# Reading the interface of a minibinder against a PemK/MazF toxin

Target sequence: MTYKQGDIILIPFPFSDLTGNKKRPALILNKPNVNKQSLLICMMISSVHRHTSSDIPILEWNEAGLLKPSVVRVNKIFTIDGSMVLKRLGCLNQNDFKPILSKFFSLFE

Starting binder sequence: DEEDKEEMAKIAKAIAKDLVELRKEIKGFSKSKKQDKFFDKMEEKLAKFAKKHKGNAPFFLDIEDQ

The target is a PemK/MazF family toxin from a type II toxin-antitoxin system of Bacillales. Its site includes an aromatic helical patch (Phe104, Phe105, Phe108), a strand edge around Ile77 and Thr79, and a second aromatic cluster (Phe13, Phe15, Phe78). The 66-residue binder starts with two helices against the patch and a short strand paired with that edge.

All structures and outcomes here are computational, so a prediction, not an experiment, decides each verdict. Each variant is built from and compared with the incumbent, the best design so far. Below, residues belong to the binder unless marked as the target's.

## Tyrosine in place of Asp36, methionine in place of Phe38

Q: Does this variant still hold onto the target as well as the starting design?

A: No, it is predicted to hold on far less well, with no reliable placement. Losing Asp36's salt bridge to target Lys31, or Phe38's ring against the helical patch, could be responsible.

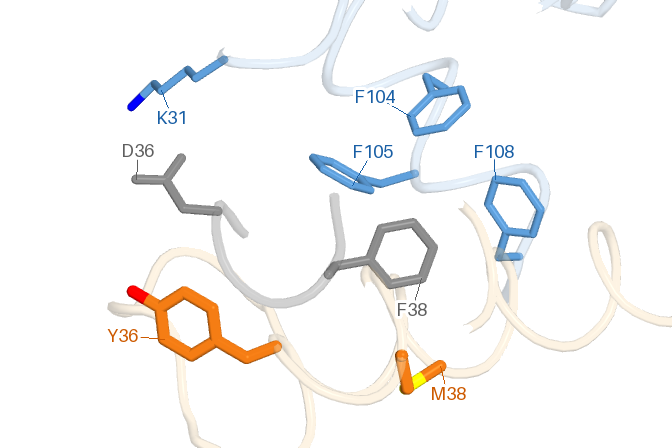
Tyr36 and Met38 overlaid on the earlier pose near target Lys31 and Phe104, with old side chains gray, new ones orange and target residues blue. Here and below, any dashes link polar atoms that lie close in one sampled model; the text counts only contacts that most of the models share.

## Phenylalanine in place of Glu43, tryptophan in place of Ala47

Q: Would these two rings be a gain or a loss for binding?

A: A predicted loss, and the pose becomes uncertain. Phenylalanine cannot reproduce Glu43's hydrogen bond to the backbone of target Leu39, and tryptophan may crowd a spot where alanine only grazes that leucine.

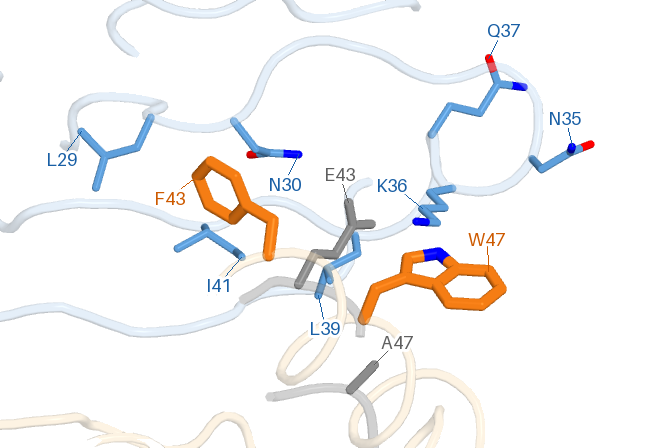
The Phe43 and Trp47 edits near target Asn30, Leu39 and Ile41.

## Isoleucine in place of Arg23, tyrosine in place of Asn56

Q: Does this pair favour or disfavour binding?

A: It disfavours predicted binding, leaving no dependable pose. Arg23 lies against target Phe108 and pairs with target Glu109, a charge interaction isoleucine cannot make. Asn56 has little contact to lose.

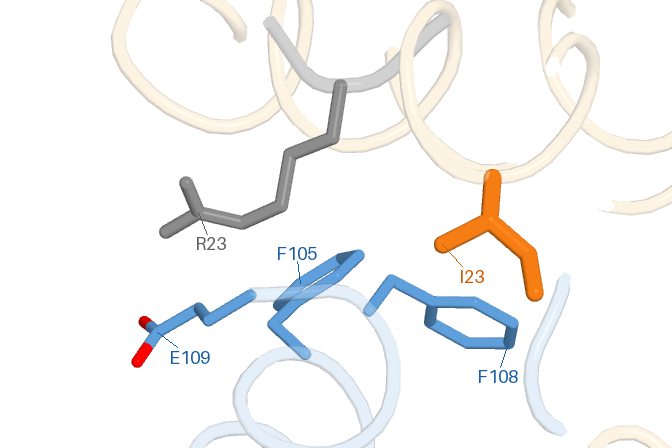
The Ile23 edit overlaid on the earlier pose near target Phe105, Phe108 and Glu109.

## Methionine in place of Leu46, lysine in place of Phe60, serine in place of Leu61, tyrosine in place of Gln66

Q: Does this variant hold on as well as the incumbent?

A: No, its modelled hold is much weaker and its position unclear. Phe60 meets the target's second aromatic cluster and Leu61 touches target Ile77, so polar replacements plausibly remove useful hydrophobic packing.

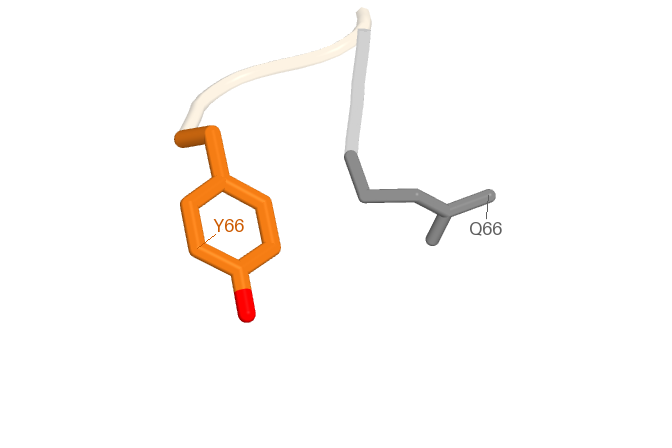
The Tyr66 edit overlaid on the earlier pose, with no target residue close enough to draw.

## Proline in place of Phe60, glutamate in place of Asp62

Q: Would Pro60 with Glu62 be a gain or a loss?

A: Neither one: predicted binding is about the same, and the incumbent stays. Proline gives up target Phe13 and Met44 but still touches target Phe15 and Phe78, while glutamate preserves the salt bridge to target Lys76. Those surviving contacts may suffice.

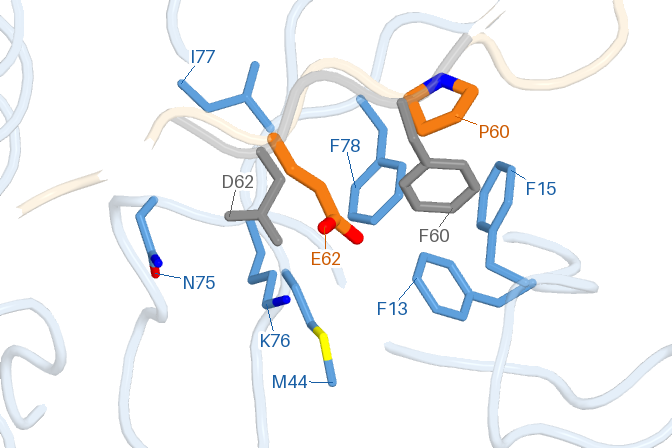
The Pro60 and Glu62 edits near target Phe15, Lys76 and Phe78.

## Threonine in place of Met42, alanine in place of Phe60

Q: Do these smaller side chains favour or disfavour binding?

A: They strongly disfavour it in the prediction, which settles on no clear pose. Both shorten hydrophobic reach, probably costing Met42's contacts with target Ile41 and Phe104 and Phe60's aromatic packing.

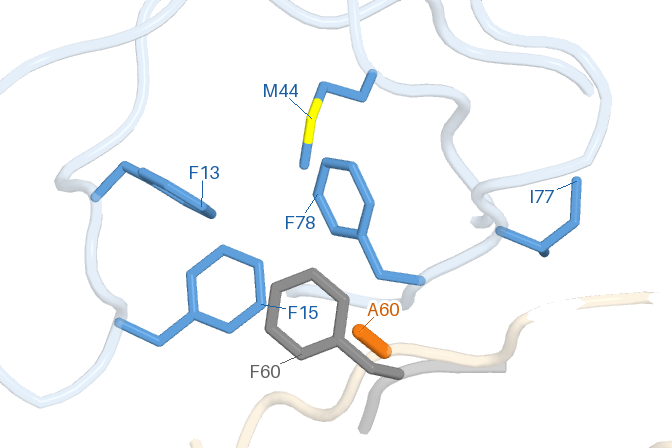
The Ala60 edit near target Phe13, Phe15 and Phe78.

## Lysine in place of Val20, tryptophan in place of Phe38

Q: Does the Lys20/Trp38 variant hold on as well as before?

A: No, it is expected to hold far less well, and its placement is unreliable. Both original residues touch target Phe108. Tryptophan may be too bulky there, although this pair cannot separate bulk from added charge.

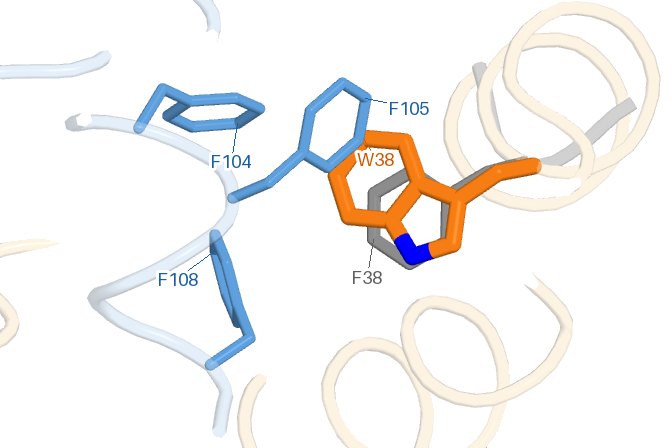
The Trp38 edit near target Phe104, Phe105 and Phe108.

## Isoleucine in place of Leu61, glutamate in place of Asp65

Q: Would these conservative edits be a gain or a loss?

A: A predicted gain, and both carry forward. Ile61 keeps the backbone hydrogen bond to target Ile77 but loses the packing. Asp65 hydrogen-bonds to target Ser53 and Ser54, whereas Glu65 bonds only to the latter and also rests against it. Longer reach may help, as may isoleucine's preference for strands.

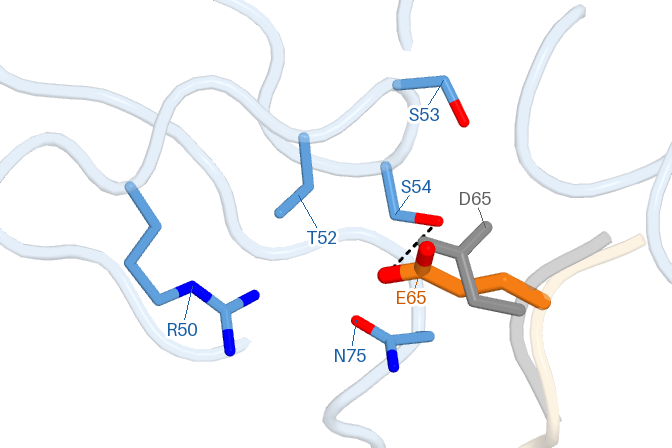
The Glu65 edit near target Ser53 and Ser54.

## Valine in place of Leu19, histidine in place of Arg23, arginine in place of Phe60, isoleucine in place of Asp62

Q: Does this combination favour or disfavour binding?

A: It strongly disfavours computed binding, with no trustworthy pose. The edits remove the salt-bridge partners of target Glu109 and Lys76 and alter side chains facing both aromatic regions, so no single cause stands out.

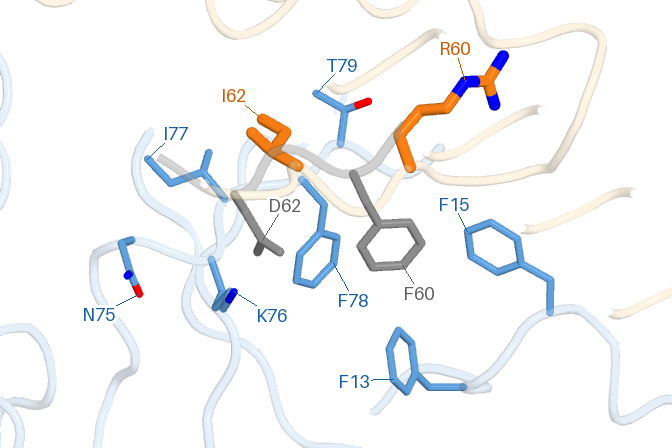
The Arg60 and Ile62 edits near target Phe13, Lys76 and Phe78.

## Valine in place of Ile61, aspartate in place of Glu65

Q: Does this variant hold on as well as the incumbent?

A: No, it is predicted to hold less well. Val61 keeps the backbone bond, and Asp65 again bonds to target Ser53 and Ser54. An extra hydrogen-bond partner is evidently no guarantee of improvement.

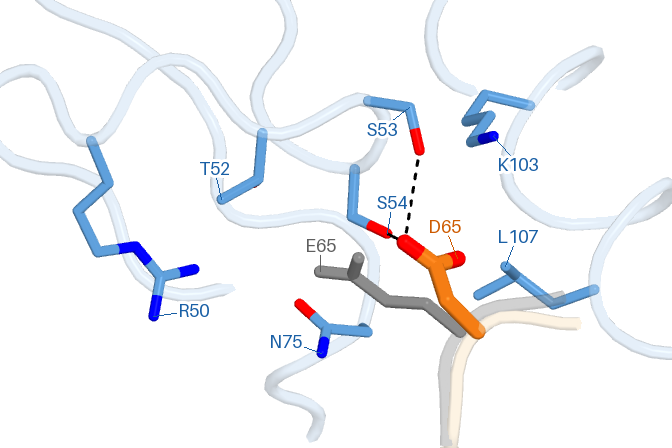
The Asp65 edit near target Ser53 and Ser54.

## Tryptophan in place of Arg23, isoleucine in place of Leu46

Q: Would Trp23 with Ile46 be a gain or a loss?

A: A computed gain, making this the incumbent. Trp23 gives up the salt bridge to target Glu109 but covers target Phe105 as well as Phe108. Ile46 keeps target Thr79 and loses target Ile41. The added aromatic packing plausibly outweighs the losses, which include Phe29's contact with target Phe105.

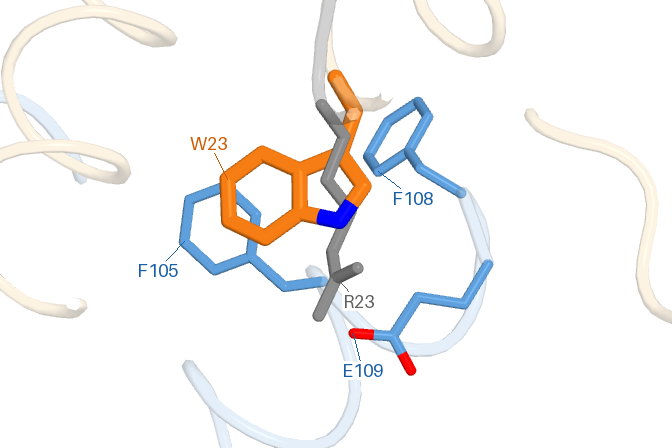
The Trp23 edit near target Phe105, Phe108 and Glu109.

## Tryptophan in place of Phe39, leucine in place of Phe60

Q: Do these hydrophobic swaps favour or disfavour binding?

A: They strongly disfavour modelled binding. Trp39 keeps most neighbours but loses target Leu101, while Leu60 leaves the second aromatic cluster for target Lys76. Shape appears to matter beyond hydrophobicity alone.

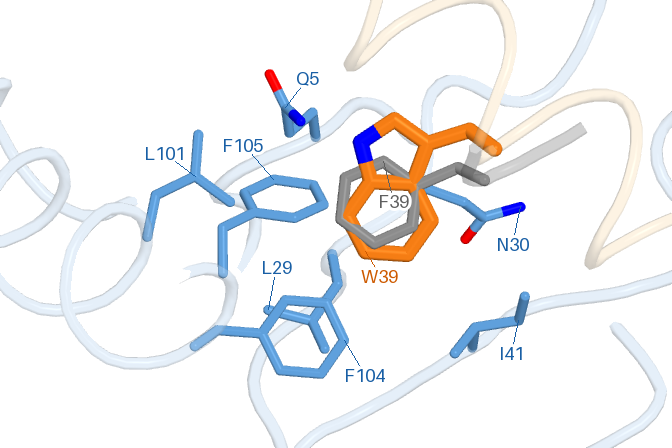
The Trp39 edit near target Leu29, Leu101 and Phe104.

## Lysine in place of Val20, methionine in place of Ile46, lysine in place of Ala57, methionine in place of Pro58

Q: Does this variant still hold on as well as before?

A: Yes, and even better in the prediction, so all four edits are kept. Unlike alanine, Lys57 makes a backbone hydrogen bond with target Asp81 and touches target Met84. Met58 keeps target Ile80 but loses target Phe15; removing proline may let the strand pairing extend.

Met46 still meets target Thr79, and Lys20 target Phe108. Tolerance of Lys20 here suggests that Trp38 is the likelier problem in their earlier pairing.

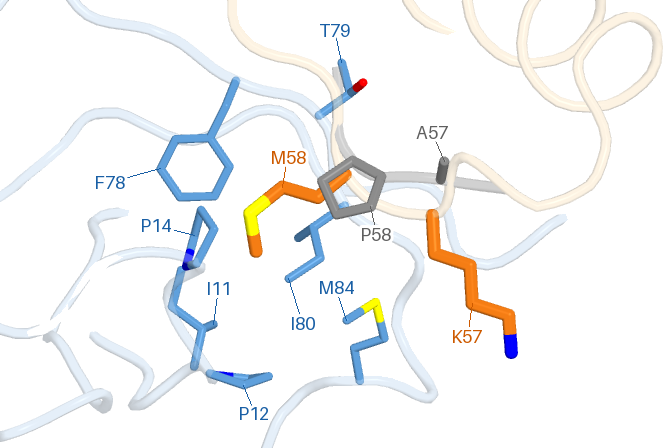
The Met58 and Lys57 edits near target Ile80 and Met84.

## Arginine in place of Phe38, leucine in place of Gln66

Q: Would Arg38 with Leu66 be a gain or a loss?

A: A large predicted loss, without a settled pose. Gln66 has no lasting target contact, so suspicion falls on putting a charge where Phe38 meets the target's helical patch.

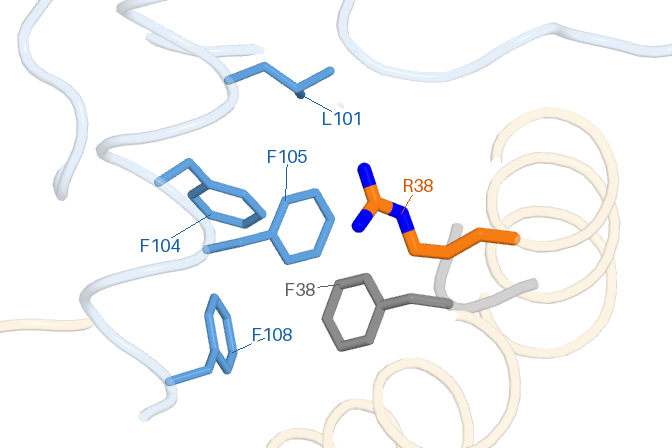
The Arg38 edit overlaid on the earlier pose near target Phe104, Phe105 and Phe108.

## Methionine in place of Lys34, valine in place of Ile63

Q: Does this pair favour or disfavour binding?

A: It strongly disfavours predicted binding, though the contacts do not explain why. Position 34 makes no stable contact either way, and Val63 retains the backbone bond to target Asn75 and the packing against target Leu107 and Phe108.

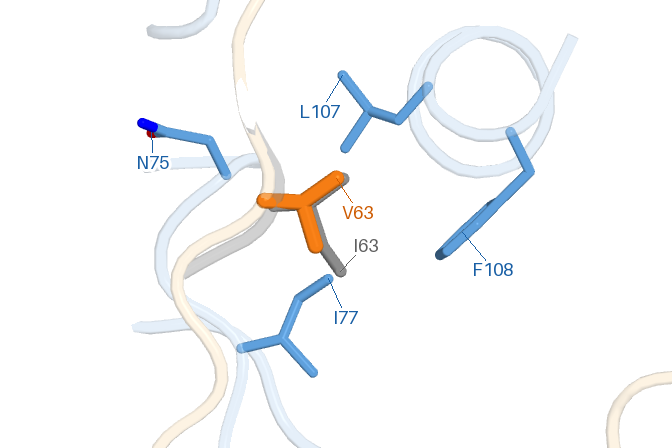
The Val63 edit near target Asn75, Leu107 and Phe108.

## Glutamate in place of Ala47, valine in place of Phe60

Q: Does the Glu47/Val60 variant hold on as well as the incumbent?

A: No, its computed hold is weaker. Glu47 makes fuller contact with target Leu39, but Val60 exchanges target Phe13, Pro14 and Phe78 for target Met44 and Lys76. That exchange, or the accompanying loss of Lys57's backbone bond, may be the cost.

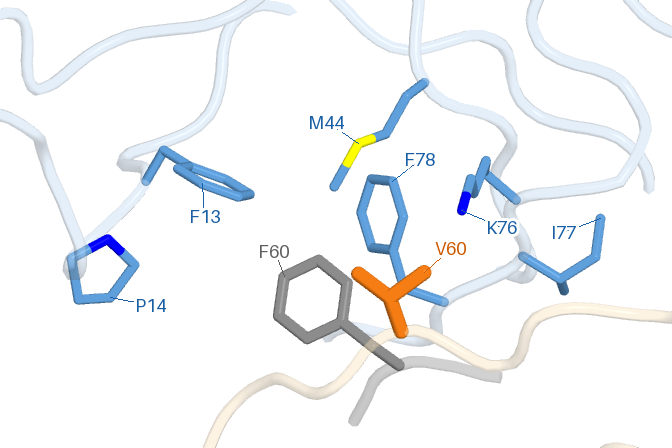
The Val60 edit near target Met44, Lys76 and Phe78.

## Aspartate in place of Phe39, glutamate in place of Met42, glutamine in place of Asp62, serine in place of Ile63

Q: Would these polar replacements be a gain or a loss?

A: A large modelled loss, with no reliable arrangement. Acids replace side chains lying against target Leu29, Ile41 and the helical patch, where burying charge is probably costly. Gln62 cannot form the salt bridge, and Ser63 offers little hydrophobic surface.

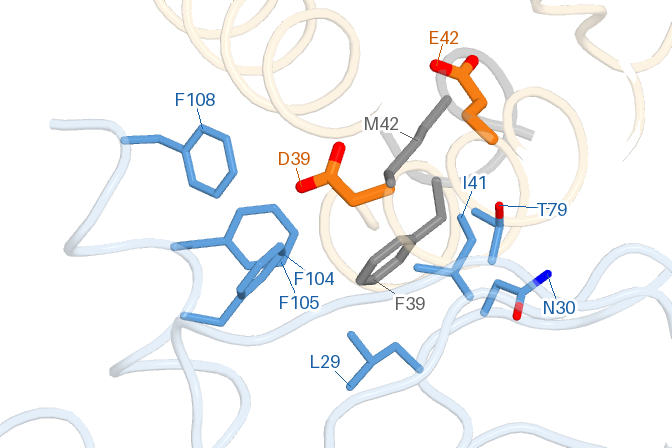
The Asp39 and Glu42 edits overlaid on the earlier pose near target Leu29, Ile41 and Phe104.

## Tyrosine in place of Glu43, leucine in place of Met58, tryptophan in place of Phe59, isoleucine in place of Glu64

Q: Does this set favour or disfavour binding?

A: It strongly disfavours computed binding. Tyr43 trades a hydrogen bond to target Asn30 for contacts with target Lys36, Leu39 and Ile41. Leu58 adds the second aromatic cluster, Trp59 keeps the backbone bond to target Thr79, and Ile64 makes no lasting contact. With so much added packing, the contacts leave the decline largely unexplained.

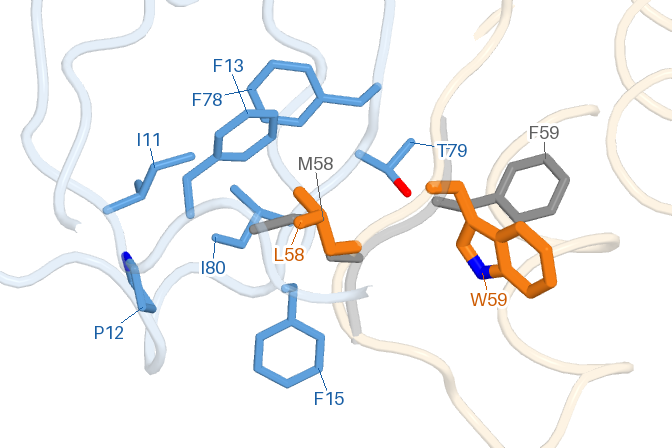
The Leu58 and Trp59 edits near target Phe13, Phe78 and Ile80.

## Lysine in place of Gln35, methionine in place of Phe38

Q: Does the Lys35/Met38 variant hold on as well as before?

A: No, it is predicted to hold far less well. Lys35 loses target Leu101, Met38 loses target Phe104, and Lys57's backbone bond disappears. A flexible methionine may cover the patch less effectively than a flat ring.

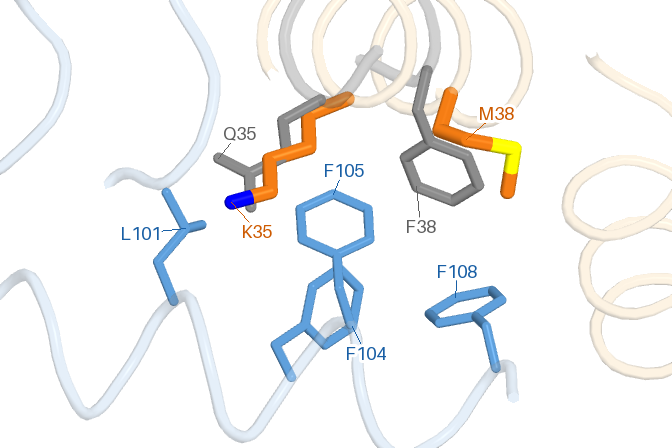
The Met38 and Lys35 edits near target Leu101, Phe104 and Phe105.

## What this target wants from a binder

The best design carries Lys20, Trp23, Met46, Lys57, Met58, Ile61 and Glu65. It is predicted to bind far better than the start, with a confidently modelled interface.

Final binder sequence: DEEDKEEMAKIAKAIAKDLKELWKEIKGFSKSKKQDKFFDKMEEKMAKFAKKHKGNKMFFIDIEEQ

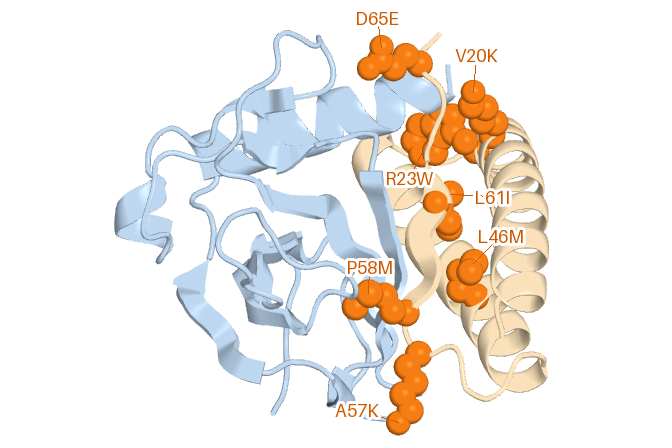
The final complex, with the target pale blue, the binder pale orange and side chains that differ from the start as orange spheres.

Because edits always come in groups, preferences at single positions are inferences. Against the target's helical patch, the predictions favour tryptophan at 23 and phenylalanine at 38 and 39, supported by hydrophobic Leu19, Met42 and Ile63.

Along the target's strand edge, they favour backbone pairing through positions 57, 59, 61 and 63, with isoleucine at 61. Position 60 appears to need a side chain that reaches target Phe78, as phenylalanine and proline do. An acid at 62 suits target Lys76, and glutamate at 65 suits target Ser54.

The predictions argue against charges at 38, 39, 42 or 60, larger rings at 38 or 39, and smaller side chains at 63. They also warn against adding hydrophobic bulk merely to make more contacts.